# Fitting a nanobody around a loop leucine

A leucine on a loop was the most distinctive residue of this site, on a THUMP-like domain-containing protein from Tessaracoccus. It offered a nanobody both a greasy side chain to surround and a backbone to hydrogen-bond with. The effect of every sequence change was judged from predicted structures, so all structures and outcomes here are computed, not measured.

Target sequence: MDTVYATTFEVDEVLPYDVKVLRRWVADRGVGTLEIKKRAIDVDPAELRRKLRPKGLGAATLILARTLAGTVAIAARRVGR

Starting nanobody: QVQLVESGGGLVQAGGSLRLSCAASGSGLRVYYMGWYRQAPGKQRDFLAVIFSNGYTKYADSVKGRFTISRDNAKNTAYLQMNSLKVEDTAVYYCAALIVRSGLREYWGQGTQVTVSS

Co-folded model of the target and the binder:
Amino acid sequence: MDTVYATTFEVDEVLPYDVKVLRRWVADRGVGTLEIKKRAIDVDPAELRRKLRPKGLGAATLILARTLAGTVAIAARRVGR
Amino acid sequence: QVQLVESGGGLVQAGGSLRLSCAASGSGLRVYYMGWYRQAPGKQRDFLAVIFSNGYTKYADSVKGRFTISRDNAKNTAYLQMNSLKVEDTAVYYCAALIVRSGLREYWGQGTQVTVSS
């Protein structure tokens, strides 16, 4: 995978694409406002967001991408925001 | 520059064990995942195991129960413990990692030979 992402994001974590893992991550960080972005991944962002149950006060962005480790979710922040 | 260096390969009899190491070197690294792959002559490089910084692991079915991946985050090093080795495990073993330094990139090691004799 070439992972040269735009200069508008800074990477915090990389997680396996696994609904149980991501749901736990969302809960542990208190994420309520969840933006899901993807590149050539056959996933419905709205459906995934619902499965992740974001109910906290925080905000996060997950970028779904293919890698040598399979599909991952890149937890990232917009730079300058 | 970022380098991944594998070690621990060699010749072993069937039924034996080996432990491979992969060290990521360079200043200012954050290593998100490290994984192991192998390639026998004339075949494609196959996924074996991966470990994420949060401890999550995944294994190929062909090695599940025989191979164990672990990592030492302080040393930016991953290990592959290979037990109950078979002749079919003979291959060059490669480490790969997803690393941020000045950008987020995937890196490969140069490989280490594992030969399992009957």

Residues are numbered sequentially along each chain, not by an antibody scheme. In the starting model, the binder's Tyr33, Tyr37, Glu106 and Trp108 gathered around that leucine, the target's Leu68. The binder's Tyr32, Phe52, Tyr56 and Leu98 covered a second patch, centred on the target strand from Val11 to Pro16. Each round applied substitutions to the best design so far, the baseline.

## Round 1: Phe52Ile/Leu98Asp

Phe52Ile/Leu98Asp was predicted to weaken binding sharply, and the variant had no reliable pose. The binder's Phe52 had covered the target's Val14, Leu15, Pro16, Ala69 and Val72, while its Leu98 also met Val14. Shrinking one side chain and charging the other probably suited this nonpolar patch poorly.

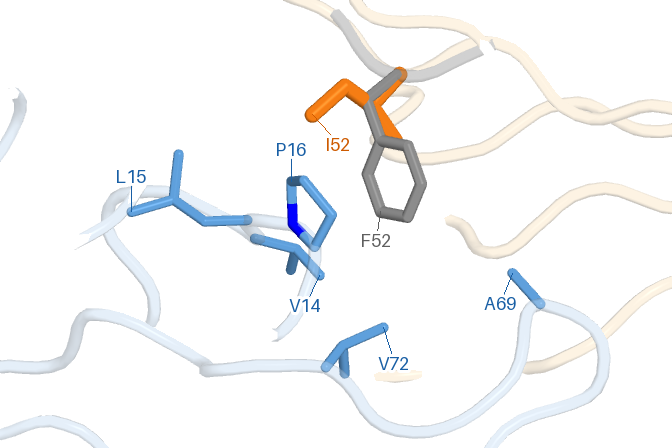
Phe52Ile, laid onto the earlier design's pose near target Val14, Pro16 and Val72, with the old side chain gray, the new one orange and target residues blue. Dashes in these pictures mark polar contacts in a single prediction; the text follows the consensus of the predictions, so the two can differ.

## Round 2: Val50Met/Leu104Ser/Glu106Tyr

The Val50Met/Leu104Ser/Glu106Tyr variant was expected to be a much weaker binder. Glu106 in CDR3 had hydrogen-bonded to the backbone of the target's Leu68, Val50 had rested on target Ala69, and Leu104 had only grazed the target. With no dependable placement for the variant, the cause stayed unclear.

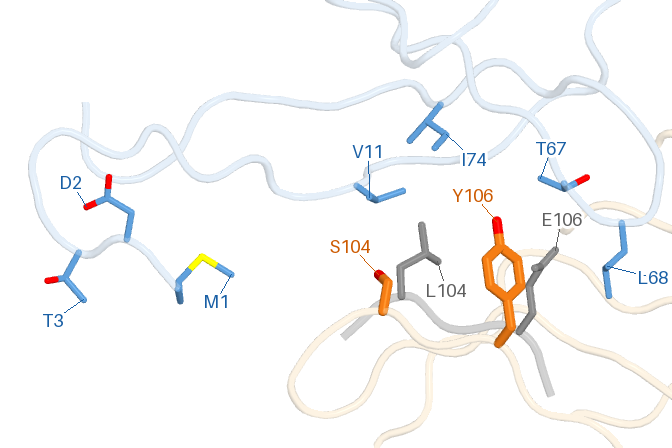
Glu106Tyr and Leu104Ser, with target Val11, Thr67, Leu68 and Ile74.

## Round 3: Val50Trp/Leu98Arg/Arg105Lys

Val50Trp/Leu98Arg/Arg105Lys was expected to hurt badly, and no convincing complex emerged. Tryptophan may have been too bulky against the target's Ala69, and arginine brought a charge to where leucine had met target Val14. The binder's Arg105 had made no consistent contact. The starting design remained the baseline.

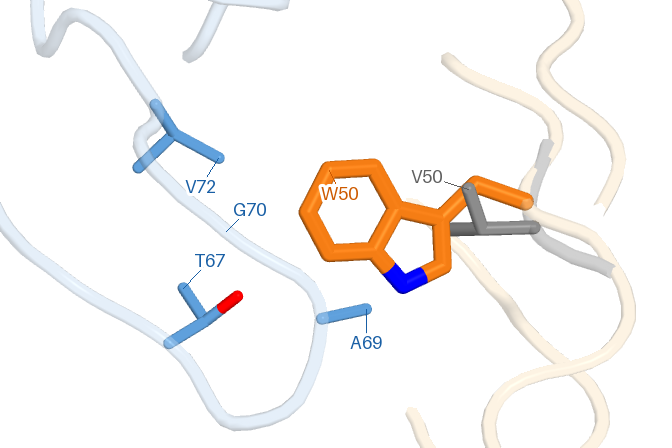
Val50Trp beside target Thr67, Ala69, Gly70 and Val72.

## Round 4: Tyr32Phe/Phe52Tyr/Glu106Asp

Tyr32Phe/Phe52Tyr/Glu106Asp was predicted to strengthen binding and became the baseline. In CDR1, Phe32 gave up a hydrogen bond to the target's Val11 backbone but still lay against Val11, Glu13 and Val14. In CDR2, Tyr52 kept the old ring's partners except target Ala69, which the binder's Val50 also released. The shorter Asp106 preserved the bond to the target's Leu68 backbone.

Both rings and the acid's charge survived these conservative swaps. The contacts, mostly retained or lost, did not explain the gain.

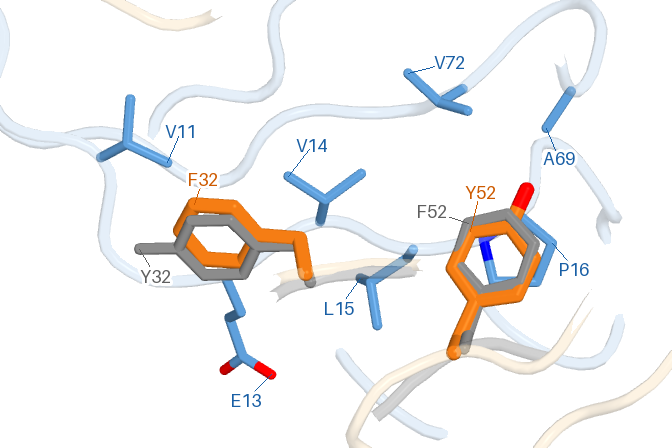
Phe52Tyr and Tyr32Phe along target Val11, Glu13, Val14, Leu15 and Pro16.

## Round 5: Phe32Trp/Tyr56Glu

A large predicted weakening of binding followed Phe32Trp/Tyr56Glu, which left the pose uncertain. The binder's Tyr56 had lain on the target's Pro16 and Val21. Aromatic faces pack well on proline, and glutamate offers no such surface. Tryptophan may also have fitted the target strand less well than Phe32.

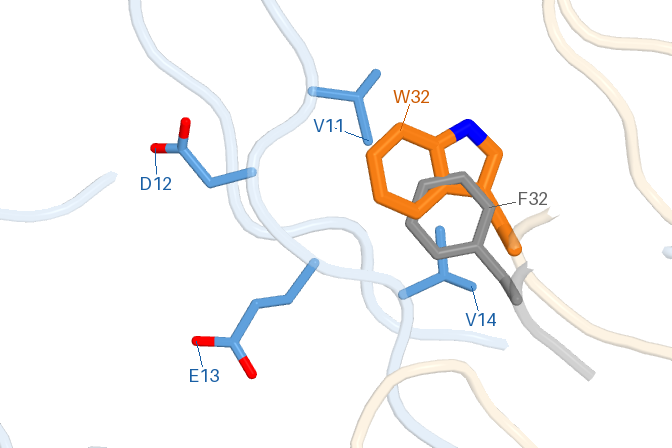
Phe32Trp beside the target strand from Val11 to Val14.

## Round 6: Tyr56Arg/Ala96Val/Asp106Glu

Tyr56Arg/Ala96Val/Asp106Glu was expected to make a far weaker binder, without a trustworthy pose. Ala96 had only brushed the target's Leu68, and Glu106 had been compatible with the starting complex. Suspicion therefore fell on losing the ring over target Pro16, now for a positive charge, although that change was not isolated.

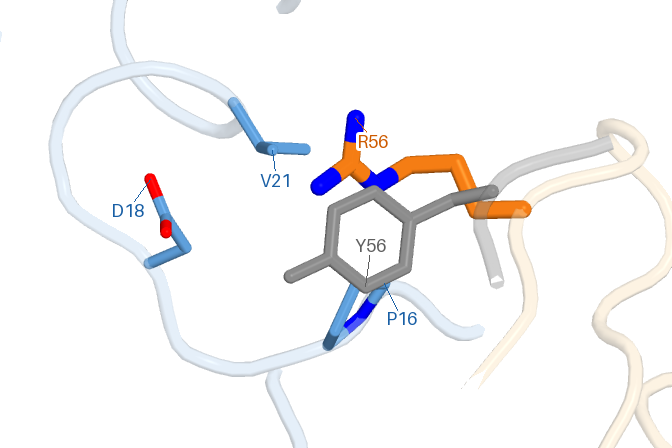
Tyr56Arg near target Pro16, Asp18 and Val21.

## Round 7: Tyr52Arg/Leu104Ile/Asp106Ser

With Tyr52Arg/Leu104Ile/Asp106Ser, binding was predicted to weaken greatly, and the nanobody could not be placed reliably. Arginine was a plausible mismatch for the nonpolar patch around the target's Val14 and Val72. The other substitutions altered the side chains that had met target Ile74 and Leu68, so they may have contributed.

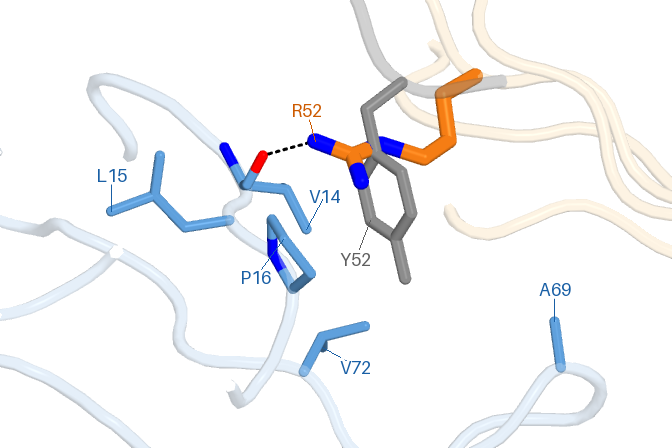
Tyr52Arg among target Val14, Leu15, Pro16, Ala69 and Val72.

## Round 8: Tyr33Val/Ala96Phe/Asp106His

Tyr33Val/Ala96Phe/Asp106His left predicted binding about the same and was not carried forward. Val33 lost the tyrosine's hydrogen bonds to the target's Thr67, Leu68 and Ala69, touching Val14 instead. Meanwhile, Phe96 settled against target Leu68 and Ala69. His106 kept the Leu68 backbone bond and added bonds to the backbone of target Met1 and Asp2. These gains may have offset the missing tyrosine.

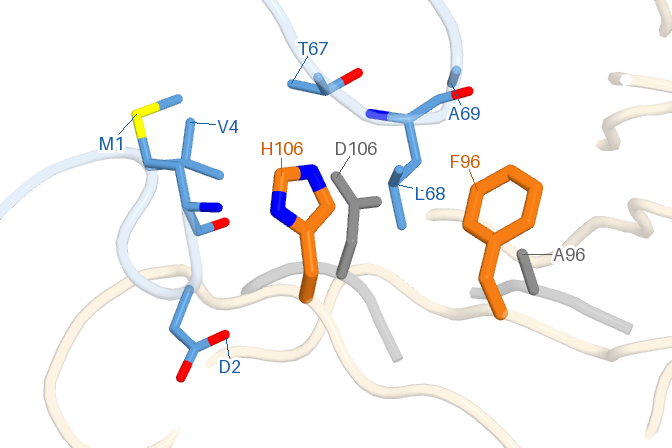
Asp106His and Ala96Phe, with target Met1, Asp2, Thr67, Leu68 and Ala69.

## Round 9: Lys58Tyr/Val100Leu

Lys58Tyr/Val100Leu was expected to help, and it became the new baseline. Neither original side chain had held a steady contact. Now Tyr58 in CDR2 joined the rings around the target's Pro16, and the longer Leu100 in CDR3 reached target Val11. Elsewhere, the binder's Tyr33 picked up target Val72, and its Asn54 hydrogen-bonded to target Glu13 and the Val14 backbone. Covering more nonpolar surface was a plausible source of the gain.

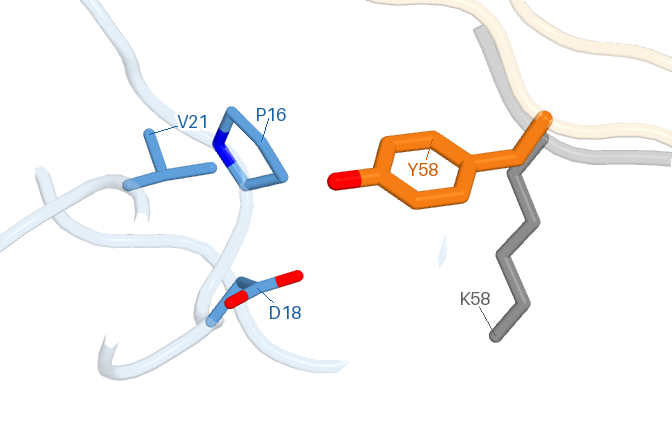
Lys58Tyr near target Pro16, Asp18 and Val21.

## Round 10: Tyr52Trp/Leu104Val

Tyr52Trp/Leu104Val was expected to be a far weaker binder. Trp52 touched the same target residues as tyrosine had, and Val104 still reached target Ile74. The losses were elsewhere: the binder's Phe32 left target Val11, its Tyr33 left Val72, and its Asn54 lost the bond to Glu13. The larger ring may have nudged its neighbours out of place.

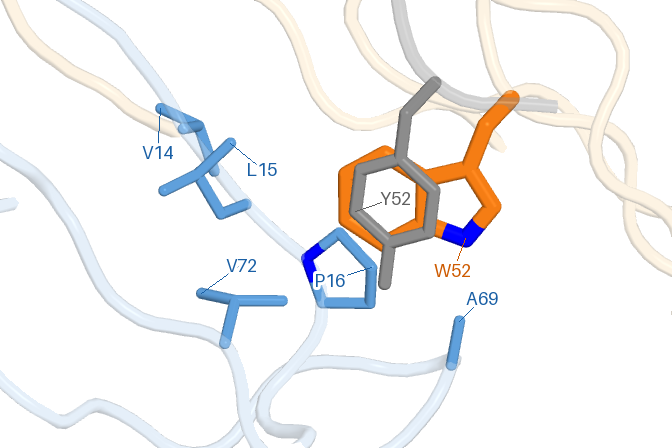
Tyr52Trp against target Val14, Leu15, Pro16 and Val72.

## Round 11: Ser53Ile/Asn54Ala/Tyr58Lys

Ser53Ile/Asn54Ala/Tyr58Lys was expected to make little difference, so the baseline stood. Ala54 could not make asparagine's hydrogen bonds, Lys58 only skimmed the target's Pro16, and Ile53, like serine, found no steady partner. The contacts did not explain why these losses cost so little, but neither Asn54 nor Tyr58 appeared indispensable.

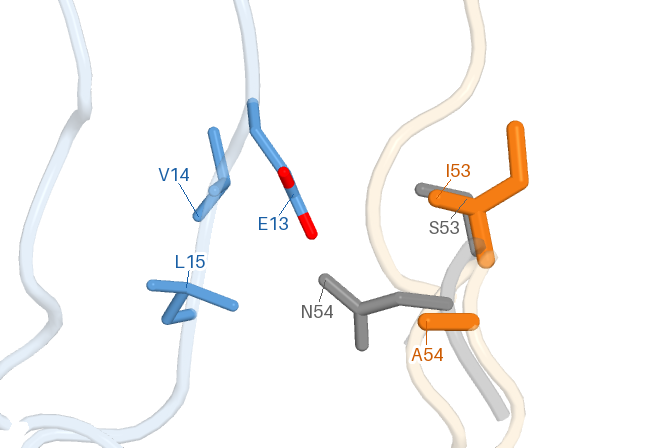
Asn54Ala and Ser53Ile beside target Glu13, Val14 and Leu15.

## Round 12: Tyr33Trp/Val50Gly/Asp106Val

Tyr33Trp/Val50Gly/Asp106Val was predicted to weaken binding severely. Trp33 and Val106 still touched the target's Leu68, but neither kept its predecessor's hydrogen bonds, and Gly50 made no steady contact. The binder's Tyr58 traded target Pro16 for a bond to the Ala69 backbone, and its Asn54 lost its bonds to the strand. Nonpolar contact apparently could not replace the polar grip on the loop.

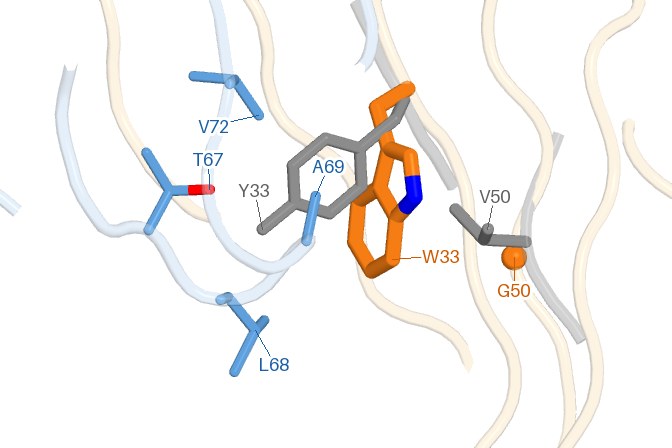
Tyr33Trp and Val50Gly near target Thr67, Leu68, Ala69 and Val72.

## Round 13: Ser53Gln/Asn54Ala/Ser102Gly

Ser53Gln/Asn54Ala/Ser102Gly was expected to be a stronger binder and took over as the baseline. None of the new residues held a steady contact, and Ala54 gave up the bonds to the target's Glu13 and Val14. A change in the shape of CDR2 or CDR3 was conceivable, but the contacts offered no explanation.

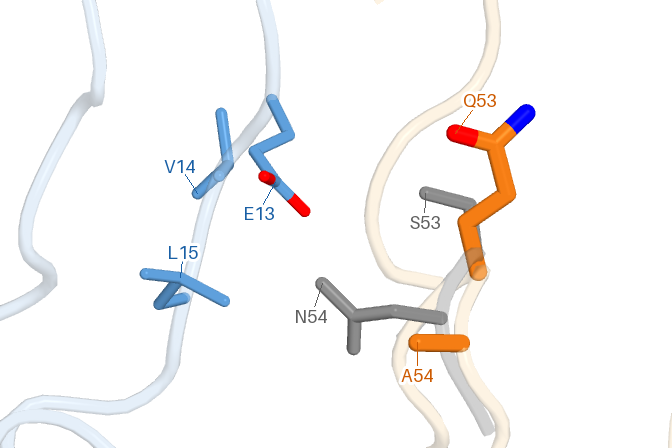
Asn54Ala and Ser53Gln beside target Glu13, Val14 and Leu15.

## Round 14: Arg30Lys/Leu98Val/Asp106Tyr

Arg30Lys/Leu98Val/Asp106Tyr was expected to hurt considerably. Arg30 in CDR1 had hydrogen-bonded to the backbone of the target's Val11 and Asp12, which lysine merely grazed. The shorter Val98 lost target Val14 and Thr67. Tyr106 kept the Leu68 backbone bond and reached target Met1, but the binder's Tyr33 lost its own bonds to the loop backbone. The grip seemed to loosen on both patches.

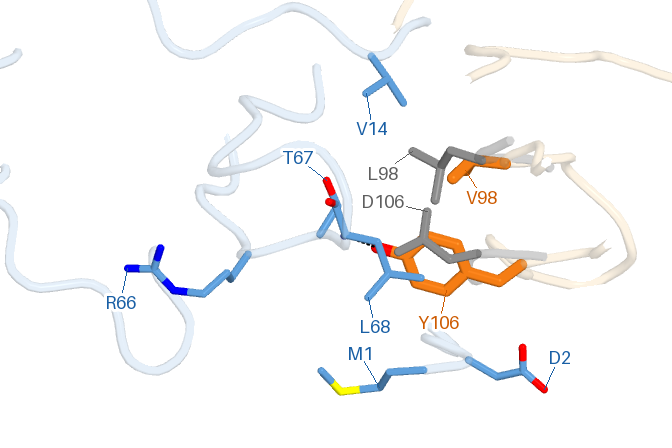
Asp106Tyr and Leu98Val, with target Met1, Val14, Thr67 and Leu68.

## Round 15: Tyr52Glu/Tyr56Leu/Tyr58Met

For Tyr52Glu/Tyr56Leu/Tyr58Met, the prediction was much weaker binding and no credible pose. These substitutions stripped away the CDR2 rings around the target's Pro16, including Tyr58, which in this baseline also hydrogen-bonded to target Asp18. Leucine and methionine kept nonpolar character but lacked flat faces, and glutamate put a charge on a greasy patch.

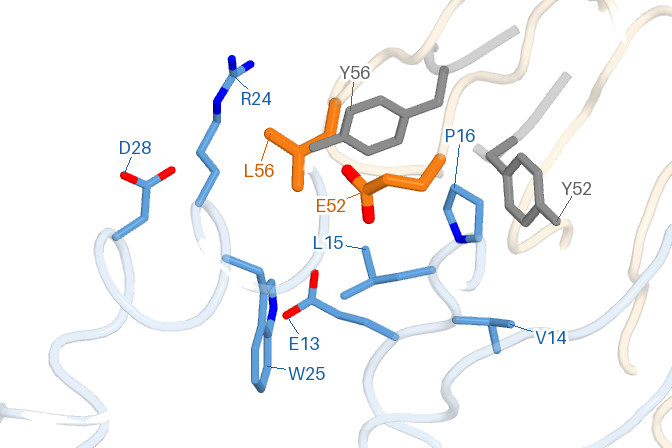
Tyr52Glu and Tyr56Leu, with target Val14, Leu15, Pro16, Arg24 and Trp25.

## Round 16: Tyr33Trp/Leu100Tyr/Asp106Ala

Tyr33Trp/Leu100Tyr/Asp106Ala was predicted to weaken binding. Trp33 held a hydrogen bond to the target's Thr67, but those to the Leu68 and Ala69 backbone disappeared, as did the bond from binder position 106. Tyr100 sat more firmly on target Val11 than leucine had, apparently not enough to compensate.

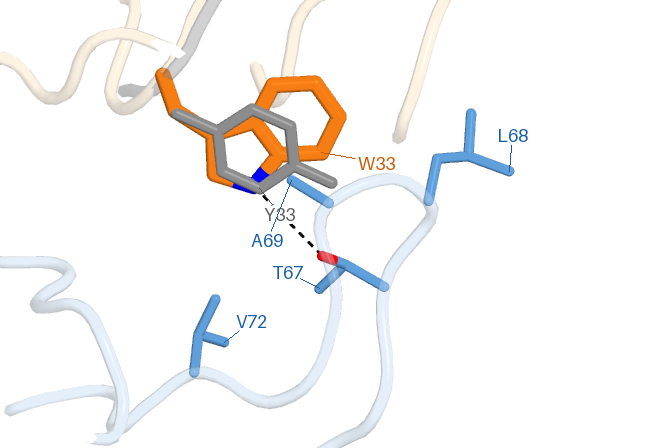
Tyr33Trp beside target Thr67, Leu68, Ala69 and Val72.

## Round 17: Arg30Ser/Tyr56Ser/Leu98Ile

The Arg30Ser/Tyr56Ser/Leu98Ile design was expected to be a much weaker binder, and its placement was uncertain. Serine was probably too short to replace either arginine's reach to the target backbone or tyrosine's cover over target Pro16 and Val21. Isoleucine also reshaped the side chain that had met target Val14 and Thr67.

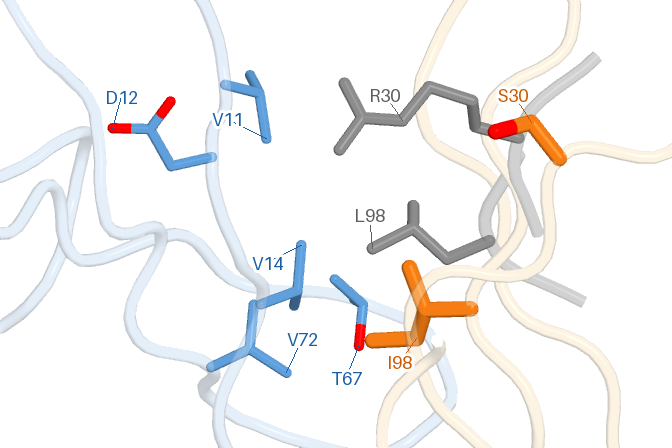
Leu98Ile and Arg30Ser, with target Val11, Asp12, Val14 and Thr67.

## Round 18: Tyr33Met/Tyr58Leu

Tyr33Met/Tyr58Leu was expected to hurt a great deal. Met33 lay against the target's Leu68, Ala69 and Val72 without tyrosine's hydrogen bonds, and the binder's Asp106 lost its Leu68 bond too. Leu58 let go of target Pro16 and Asp18. Since round 11 had tolerated losing Tyr58, the broken loop bonds were the likelier cause.

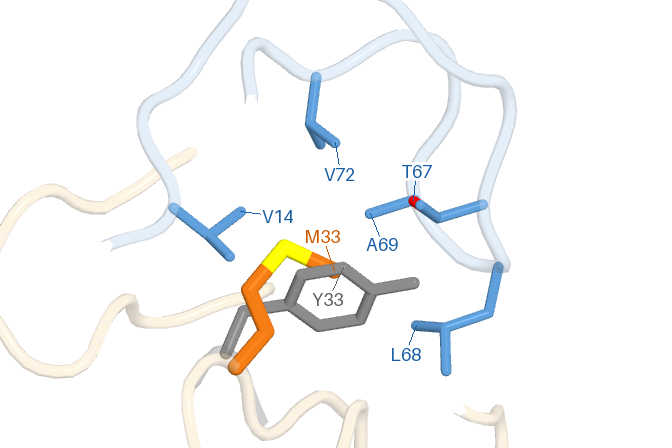
Tyr33Met among target Val14, Thr67, Leu68, Ala69 and Val72.

## The final design

The round 13 baseline was the best overall, carrying Tyr32Phe/Phe52Tyr/Ser53Gln/Asn54Ala/Lys58Tyr/Val100Leu/Ser102Gly/Glu106Asp. It was expected to be a far stronger binder than the start, and its interface was modelled with confidence.

Final nanobody: QVQLVESGGGLVQAGGSLRLSCAASGSGLRVFYMGWYRQAPGKQRDFLAVIYQAGYTYYADSVKGRFTISRDNAKNTAYLQMNSLKVEDTAVYYCAALILRGGLRDYWGQGTQVTVSS

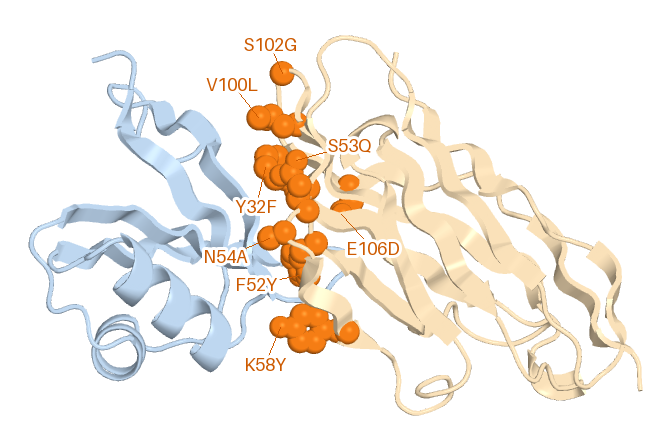
The final complex, with the target pale blue, the binder pale orange and side chains that differ from the start as orange spheres.

## What this target wants

Substitutions always came in groups, so preferences at single positions are inferences. At the target's Leu68 loop, the predictions favored hydrogen bonds to the backbone from the binder's Tyr33 and Asp106, with the untested framework residues Tyr37 and Trp108 enclosing the leucine. Valine at 33 and histidine at 106 broke even alongside Phe96, in a design that made other contacts with the loop.

Around the target's Val14 and Pro16, the predictions favored aromatic rings on the binder: phenylalanine at 32, tyrosine or phenylalanine at 52, and tyrosine at 56. Tyr58 extended that cover but was less essential. The best design also kept Arg30 for the strand's backbone, Leu98 against target Val14 and Thr67, and Leu104 against target Ile74. Binder positions 53, 54 and 102 accepted change without needing direct contacts.

The predictions disfavored designs with charges at binder positions 52, 56 or 98, tryptophan at 32, 33, 50 or 52, or any tested replacement of Tyr56 or Leu98. They also went against trading the hydrogen bonds at the target's loop for nonpolar contact alone.